Scientist: The target is the bacterial divalent-cation tolerance protein CutA: MTPVIVLVTASSLDEARAIAQGVLEAKLAACANIVPGLESHYWWQGKLETAAEFLLLIKSSREQFDALSILVKQLHSYECPEIVALAPEAVEASYLKWWRDEVTSGS

The starting minibinder is: GPQRERRQLSGLTIEERYARNMQELLDYARRRLARLAAEARAEGGERGERILEQVRQALQVVDEIEAIGNLPHEDQVASYKLIFRLHNAIADQ

Here is the predicted structure of the unmutated complex.
């Protein structure tokens, strides 16, 4: 199991909660943090837009990323949601053991 | 709410997009189960045959879900969770 932190942006707290619960209940994540107060600036269809959003930090695995992404897309209101995996440089050993134990093996 | 349609690329409603995604979900599940079957065939023996039977049963669940069609959104999500719990139970033995 190779740990990754998956960044997902959500349009509302209710959406973030649904995503967090969904990925945890499916055993695709060990933990999901919801961080409010995200202000997003982006180009969309040629216009510069600004939106208030919520950032999820999802502790998952490389092996489960595709399964996680599919579930997130089924829960997300956006057609093209941000779903980005970051590999941690290091994880403290006892925390990593817990992380591995909580995420299902996807082989 | 008014935010349901934000960041849309196609002309599809959210419900139409979820239904399209459901087919992609079922196809992905089949690919994962096929990988388990290929590994089981390579292994062979009693364990390999047992895994192949379990994969066949899981694929039948996928087929039954597909045959229902037009599932409500909550049942789409529940079906995904069921399929991948079955897959992972097979993969973890």
């Amino acid at each position: 199991m190779t740990p990754v932190i998956v960044l997902v942006t959500a349009s509302s707290l209710d959406e973030a909660r649904a995503i967090a619960q969904g990925v945890l209940e499916a055993k695709l994540a060990a933990c999901a943090n919801i961080v409010p107060g995200l202000e997003s600036h982006y180009w969309w269809q040629g216009k510069l837009e600004t939106a208030a959003e919520f950032l999820l930090l999802i502790k998952s695995s490389r092996e489960q990323f595709d399964a996680l992404s599919i579930l997130v897309k089924q829960l997300h209101s956006y057609e093209c949601p941000e779903i980005v995996a970051l590999a941690p440089e290091a994880v403290e050993a006892s925390y990593l053991k817990w992380w591995r134990d909580e995420v299902t093996s996807g082989s | 709410g008014p935010q349901r349609e934000r960041r849309q690329l196609s002309g599809l409603t959210i419900e139409e997009r979820y239904a399209r995604n459901m087919q992609e979900l079922l196809d992905y599940a089949r690919r994962r189960l096929a990988r388990l079957a290929a590994e089981a065939r390579a292994e062979g023996g009693e364990r390999g045959e047992r895994i192949l039977e379990q994969v066949r049963q899981a694929l039948q669940v996928v087929d039954e879900i597909e045959a229902i069609g037009n599932l409500p959104h909550e049942d789409q999500v529940a079906s995904y969770k069921l399929i991948f719990r079955l897959h992972n139970a097979i993969a973890d033995q």

Colleague: All structures and binding outcomes here are computational predictions, and none has been measured.

Scientist: What does K81→I do in helix 3 of the binder?

Colleague: The lysine lies against target G22 and forms a salt bridge with E25. The mutant is predicted to bind better and becomes the parent sequence. Isoleucine contacts target G22, E25, A26 and L71, suggesting that covering this partly nonpolar patch is worth more than the charge pair.

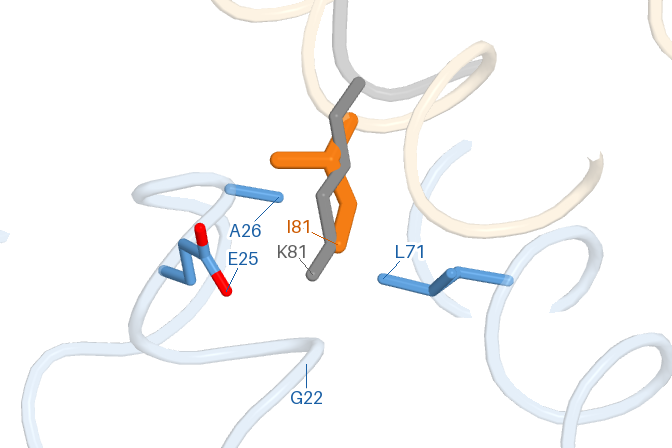
K81→I near target G22, E25, A26 and L71, with the old side chain gray, the new one orange and target residues blue. Throughout, dashed lines are the polar contacts of just the one model drawn; only those that persist from model to model count as bonds in the text.

Scientist: And R35→G, in helix 1?

Colleague: Binder R35 has no lasting contact with the target. Predicted binding is essentially unchanged, so the parent sequence stays. Glycine makes no steady contact either, which fits a position outside the interface.

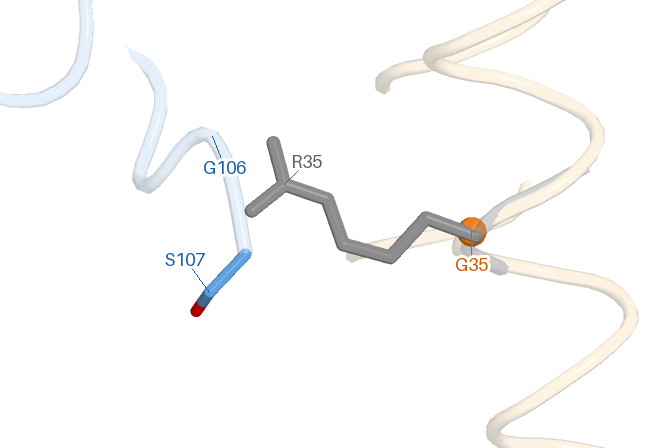
R35→G, with target G106 and S107.

Scientist: How about Y18→R/L25→F, in the same helix?

Colleague: Binder Y18 rests against target Q74 and hydrogen-bonds to it and to the H76 backbone, while binder L25 touches target I70 and Q74. The pair is predicted to improve binding and is carried forward. Arginine bonds to the backbone of target Q74 and L75, phenylalanine covers I70, and binder Y80 gains a hydrogen bond to target Q74. Arginine may suit the exposed carbonyls at the end of this target helix, though neither mutation can be credited alone.

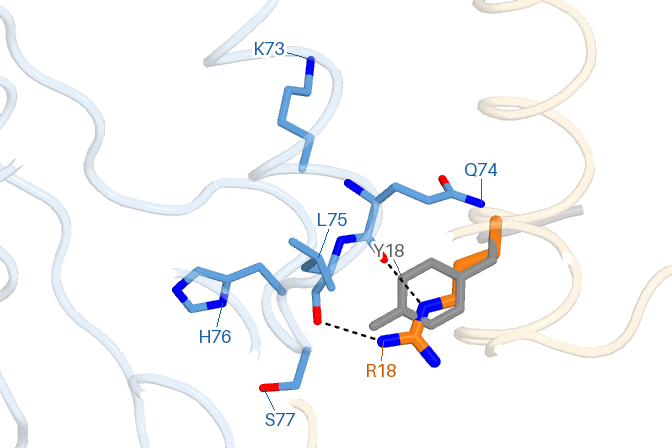
Y18→R beside target K73, Q74, L75, H76 and S77.

Scientist: What happens with R4→Q/R18→Y/N88→Q?

Colleague: Binder R4, in the N-terminal loop, has no steady partner, R18 holds that helix end, and N88 in helix 3 bonds to target T104. This mutant is predicted to bind far worse. It cannot be placed reliably on the target, so its contacts are unknown. Losing R18 may contribute, although tyrosine is accommodated there in the starting design.

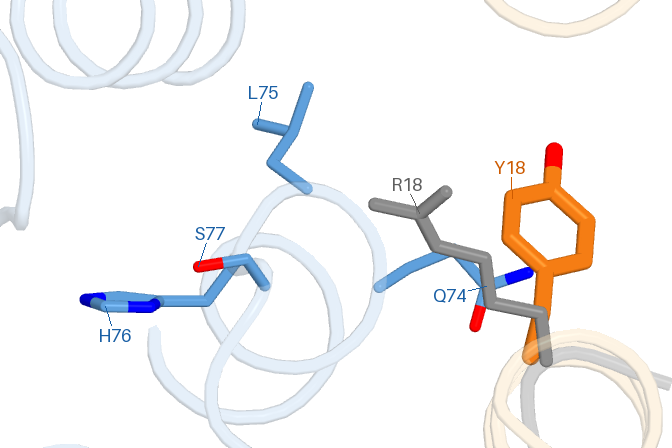
R18→Y near target Q74 through S77, with the mutant laid onto the earlier design's pose.

Scientist: What about L9→A, in the binder's loop?

Colleague: The leucine touches target C80, and its backbone bonds to E79. The mutant performs about the same in silico and is not kept. Alanine has no steady contact, so the leucine's interactions appear dispensable.

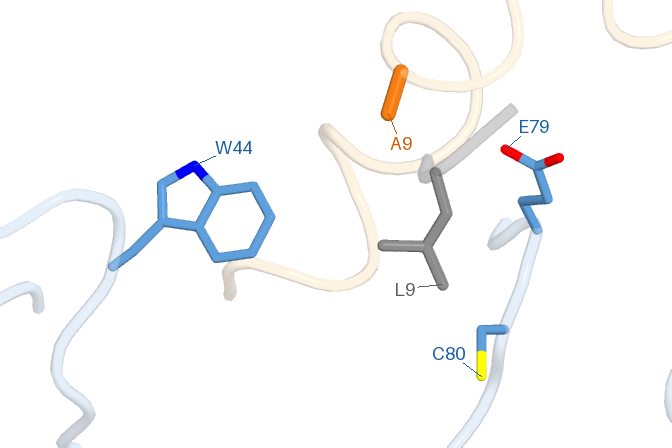
L9→A, with target W44, E79 and C80.

Scientist: How does Y80→L fare in helix 3?

Colleague: The tyrosine lies across target I70, L71 and Q74 and hydrogen-bonds to Q74. The mutation is predicted to impair binding. Leucine reaches the same residues but lacks both the broad ring and the hydroxyl, and either loss could matter.

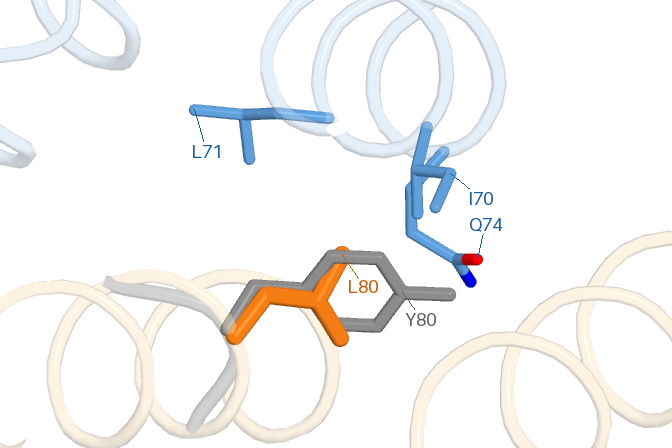
Y80→L against target I70, L71 and Q74.

Scientist: And G11→N, back in the loop?

Colleague: Binder G11 makes no persistent contact. There is no clear change in predicted binding, and glycine stays. Asparagine finds no partner either, probably because it sits too far from the target.

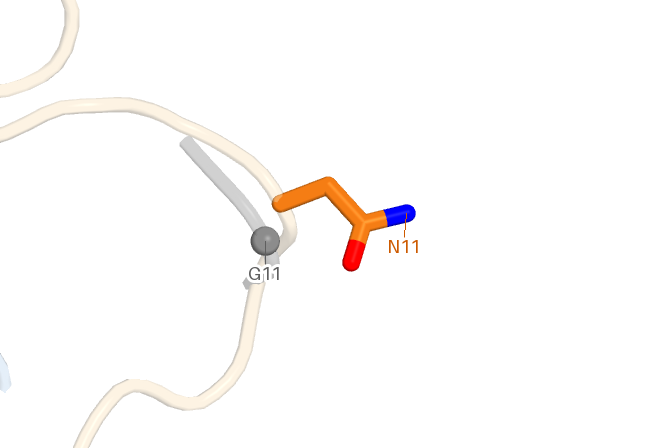
G11→N, with no target residue close enough to draw.

Scientist: What comes of R6→E/L9→V?

Colleague: Binder R6 touches target Y42 and pairs with E53, while binder L9 meets target E79 and C80. The mutant comes out level in silico, leaving the parent sequence in place. Glutamate loses the arginine's contacts, and valine keeps only the backbone bond to target E79. That salt bridge seems to contribute little, perhaps because the loop is flexible.

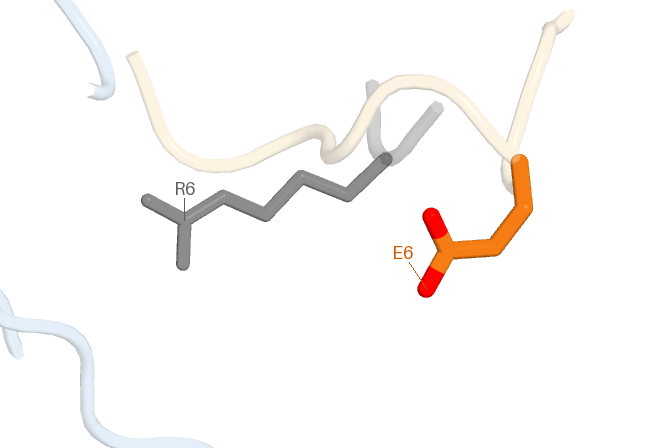
R6→E, with the old binder laid onto the new pose and no target residue near enough to draw.

Scientist: What does Y80→F do?

Colleague: This again replaces the tyrosine that covers target I70 and L71 and bonds to Q74. The mutant is predicted to bind worse. Phenylalanine preserves the packing but loses the hydrogen bond, and binder R17 and R18 lose bonds to the target backbone. Since only the hydroxyl is removed, that group probably helps seat this region.

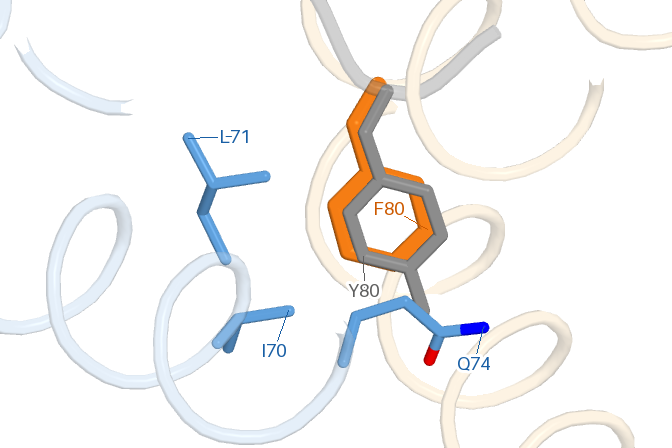
Y80→F against target I70, L71 and Q74.

Scientist: And R7→I/R18→I?

Colleague: Binder R7, in the loop, pairs with target E53, touches Y78 and shares a backbone bond with E79. Binder R18 engages target Q74 and L75. The mutant underperforms severely in silico, and no reliable bound arrangement emerges. Isoleucine cannot supply either arginine's charge or side-chain hydrogen bonds, a plausible cause, but the two effects cannot be separated.

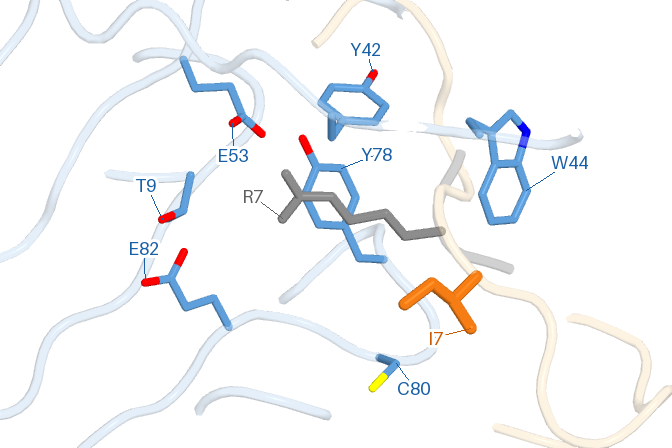
R7→I among target residues including Y42, W44, E53 and Y78.

Scientist: What about R6→E by itself?

Colleague: The arginine's partners are target Y42 and E53. Predicted binding holds about steady, and the mutation is not adopted. Glutamate has no stable contact, while binder P2 and R4 pick up contacts with target W44 and Y78, respectively. The loop may compensate by rearranging.

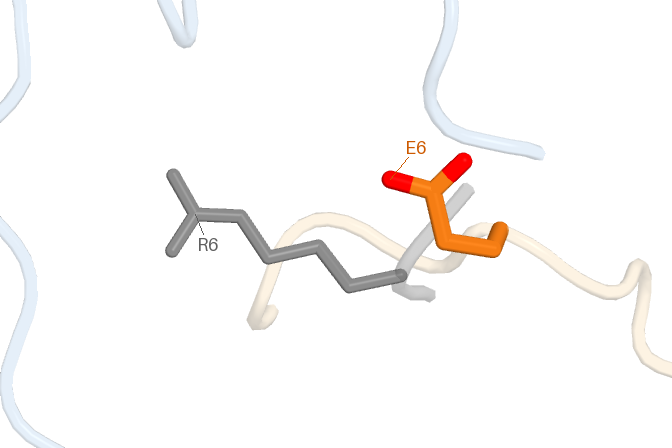
R6→E, with the old binder overlaid on the new pose and no target residue within drawing range.

Scientist: How does Q8→M/I81→G turn out?

Colleague: Binder Q8, in the loop, only grazes target E79, whereas binder I81 sits against target E25 and A26. The pair is predicted to impair binding greatly. Methionine brushes target W44 and E79, glycine makes no steady contact, and binder F84 and R85 lose contacts with target I70 and E25. Removing the side chain at 81 is the likelier cause, though it is not isolated here.

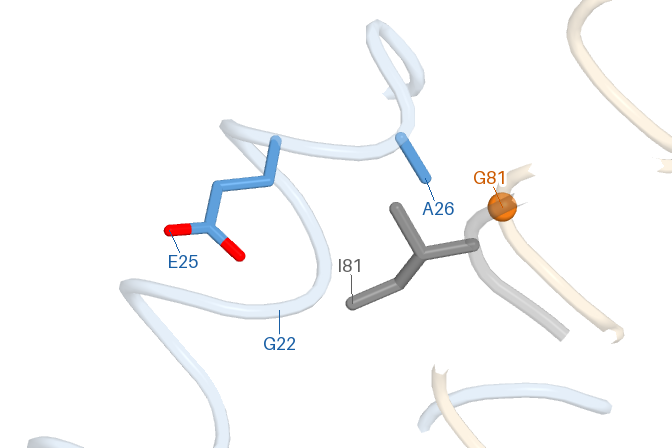
I81→G near target G22, E25 and A26.

Scientist: What happens with R18→K?

Colleague: The arginine lies against target Q74 and bonds to the backbone of Q74 and L75. This mutant is predicted to bind much worse. Lysine keeps the contacts with target Q74 but misses L75, and binder R17 loses its bonds to the backbone of target K73 and H76. Positive charge alone seems insufficient; arginine's forked end can probably bridge carbonyls that lysine's amine cannot.

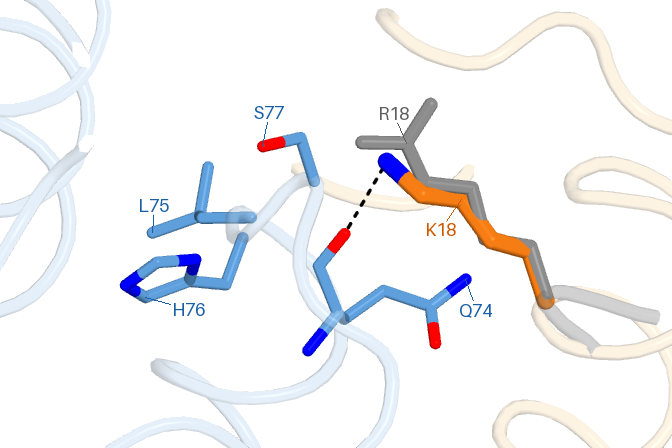
R18→K beside target Q74, L75, H76 and S77.

Scientist: And Q8→K/Y28→K?

Colleague: Binder Q8 scarcely reaches target E79, and Y28 in binder helix 1 leans on target I70. The mutant underperforms in silico. The backbone of binder K8 bonds to target Q45, and K28 still touches target I70, but binder R17, R32 and N88 lose contacts. Lysine may cover the nonpolar I70 less well than a ring does, although either mutation could be responsible.

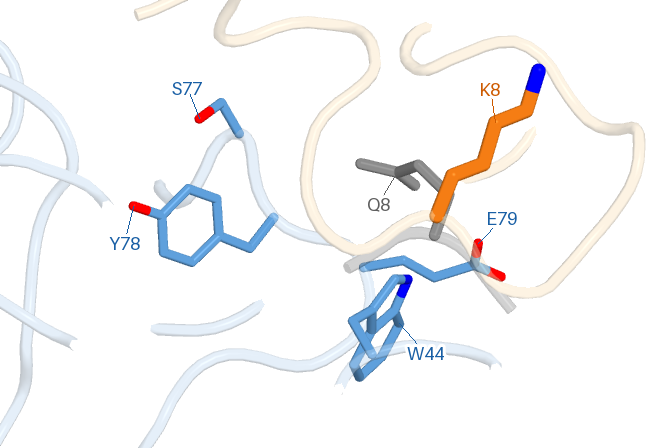
Q8→K, with target W44, S77, Y78 and E79.

Scientist: What about I14→M/Y28→F/F84→L?

Colleague: In binder helix 1, I14 touches target S77 and Y28 touches target I70. In helix 3, F84 covers target L28, A67 and I70. Binding is predicted to be much the same, so none is kept. Methionine retains the S77 contact, the new phenylalanine adds target D66 and A67, and leucine only skims L28 and A67. Binder R17 and R18 also lose bonds to the target backbone, so gains and losses may cancel.

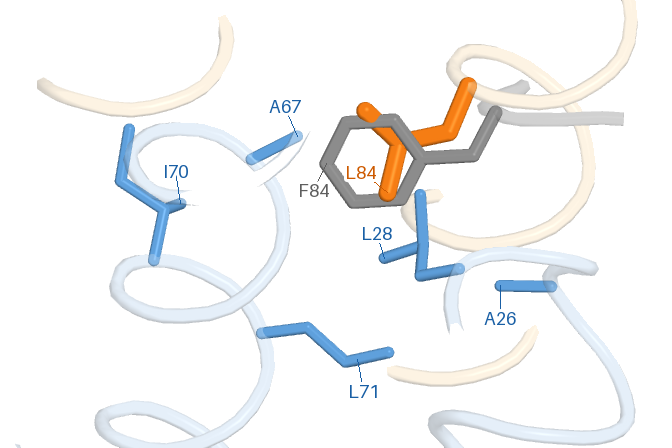
F84→L near target A26, L28, A67, I70 and L71.

Scientist: How does Y80→K/I81→V compare?

Colleague: The tyrosine contacts target I70, L71 and Q74, and the isoleucine contacts E25 and A26. The mutant is predicted to bind far worse. Both new residues keep those partners, including the hydrogen bond to Q74, so their own contacts do not explain the drop. Binder R17 and R18 lose hydrogen bonds, which may reflect a change in how the binder sits.

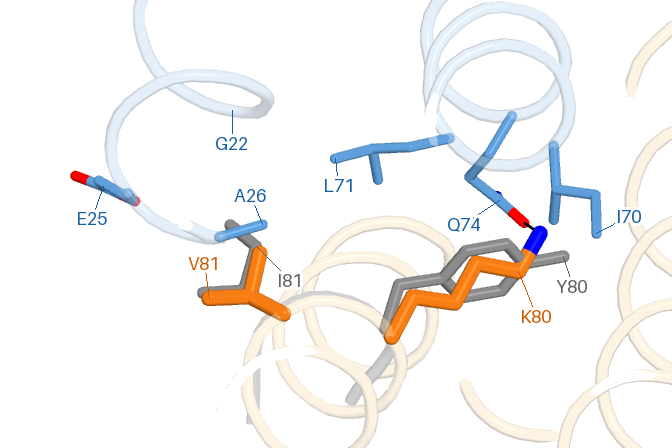
Y80→K/I81→V, with target G22, E25, A26, I70, L71 and Q74.

Scientist: What comes of R4→P/L9→A/V77→I?

Colleague: Binder R4 has no steady contact, L9 meets target E79 and C80, and V77 in binder helix 3 touches target L75. This mutant outperforms the parent sequence in silico and replaces it. Proline lightly touches target Y42 and Y78, alanine keeps the backbone bond to E79, and isoleucine spans Q74 and L75, although binder R20 loses its salt bridge to target E79. L9→A alone is neutral, so fuller packing at 77 or a stiffer loop may account for the gain.

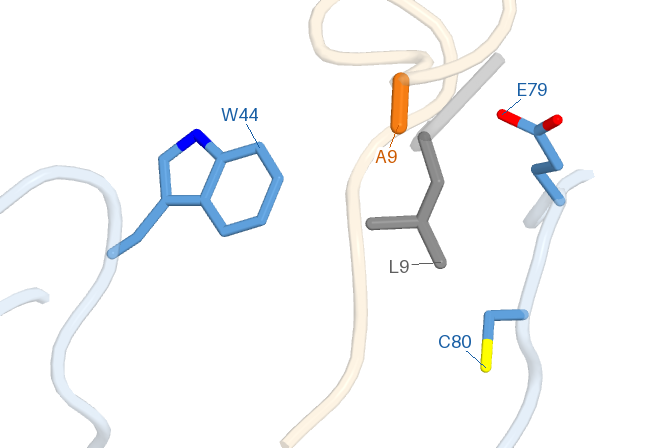
L9→A near target W44, E79 and C80.

Scientist: And L12→E/Y80→L/A89→E?

Colleague: Binder L12 in the loop and A89 in helix 3 have no lasting contacts, while Y80 covers target I70 and L71 and bonds to Q74. The combination is predicted to impair binding. Neither glutamate finds a partner, leucine loses the hydrogen bond, and binder R18 loses contacts with target Q74. This agrees with Y80→L alone, though the glutamates may contribute.

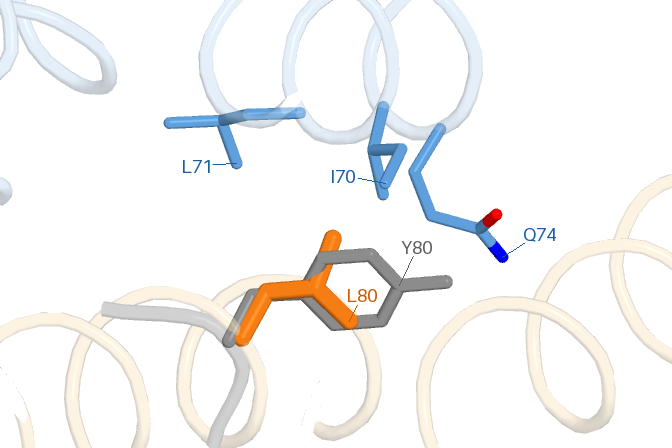
Y80→L beside target I70, L71 and Q74.

Scientist: Which design is best overall?

Colleague: The one carrying R4→P/L9→A/Y18→R/L25→F/V77→I/K81→I, which is predicted to bind far better than the starting design, with a confidently modelled interface. Its sequence is: GPQPERRQASGLTIEERRARNMQEFLDYARRRLARLAAEARAEGGERGERILEQVRQALQVVDEIEAIGNLPHEDQIASYILIFRLHNAIADQ

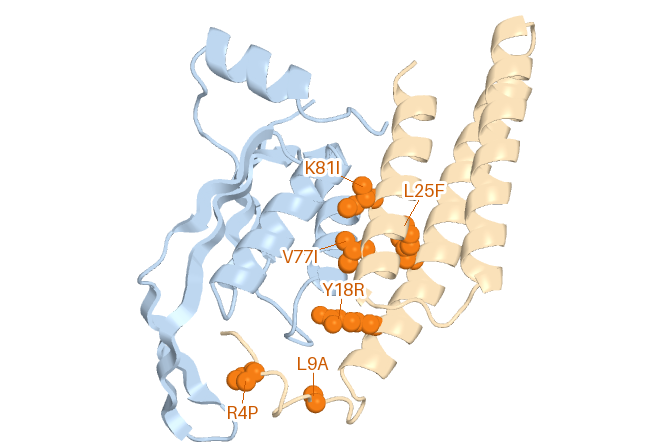
The whole final complex, with the target pale blue, the binder pale orange and side chains that differ from the start as orange spheres.

Scientist: So what does this target want from a binder?

Colleague: The predictions favor a binder that covers the target helix around I70, L71, Q74 and L75 and offers hydrogen bonds to the backbone where that helix ends. At binder position 18 they favor arginine, which lysine cannot replace. At 80 they favor tyrosine, apparently for its combination of a ring and a hydroxyl that reaches target Q74. At 81, isoleucine against target E25 and A26 is preferred to a salt-bridging lysine.

Around that core, binder F25, Y28, I77 and F84 supply nonpolar contact, though their individual contributions are not isolated. The binder's N-terminal loop bonds to target E79 through its backbone and tolerates changes at 6, 9 and 11. The predictions argue against replacing binder R18 or Y80, even with close chemical relatives. Less certainly, because the evidence comes from combined mutations, they also discourage shrinking I81 or putting lysine at 28.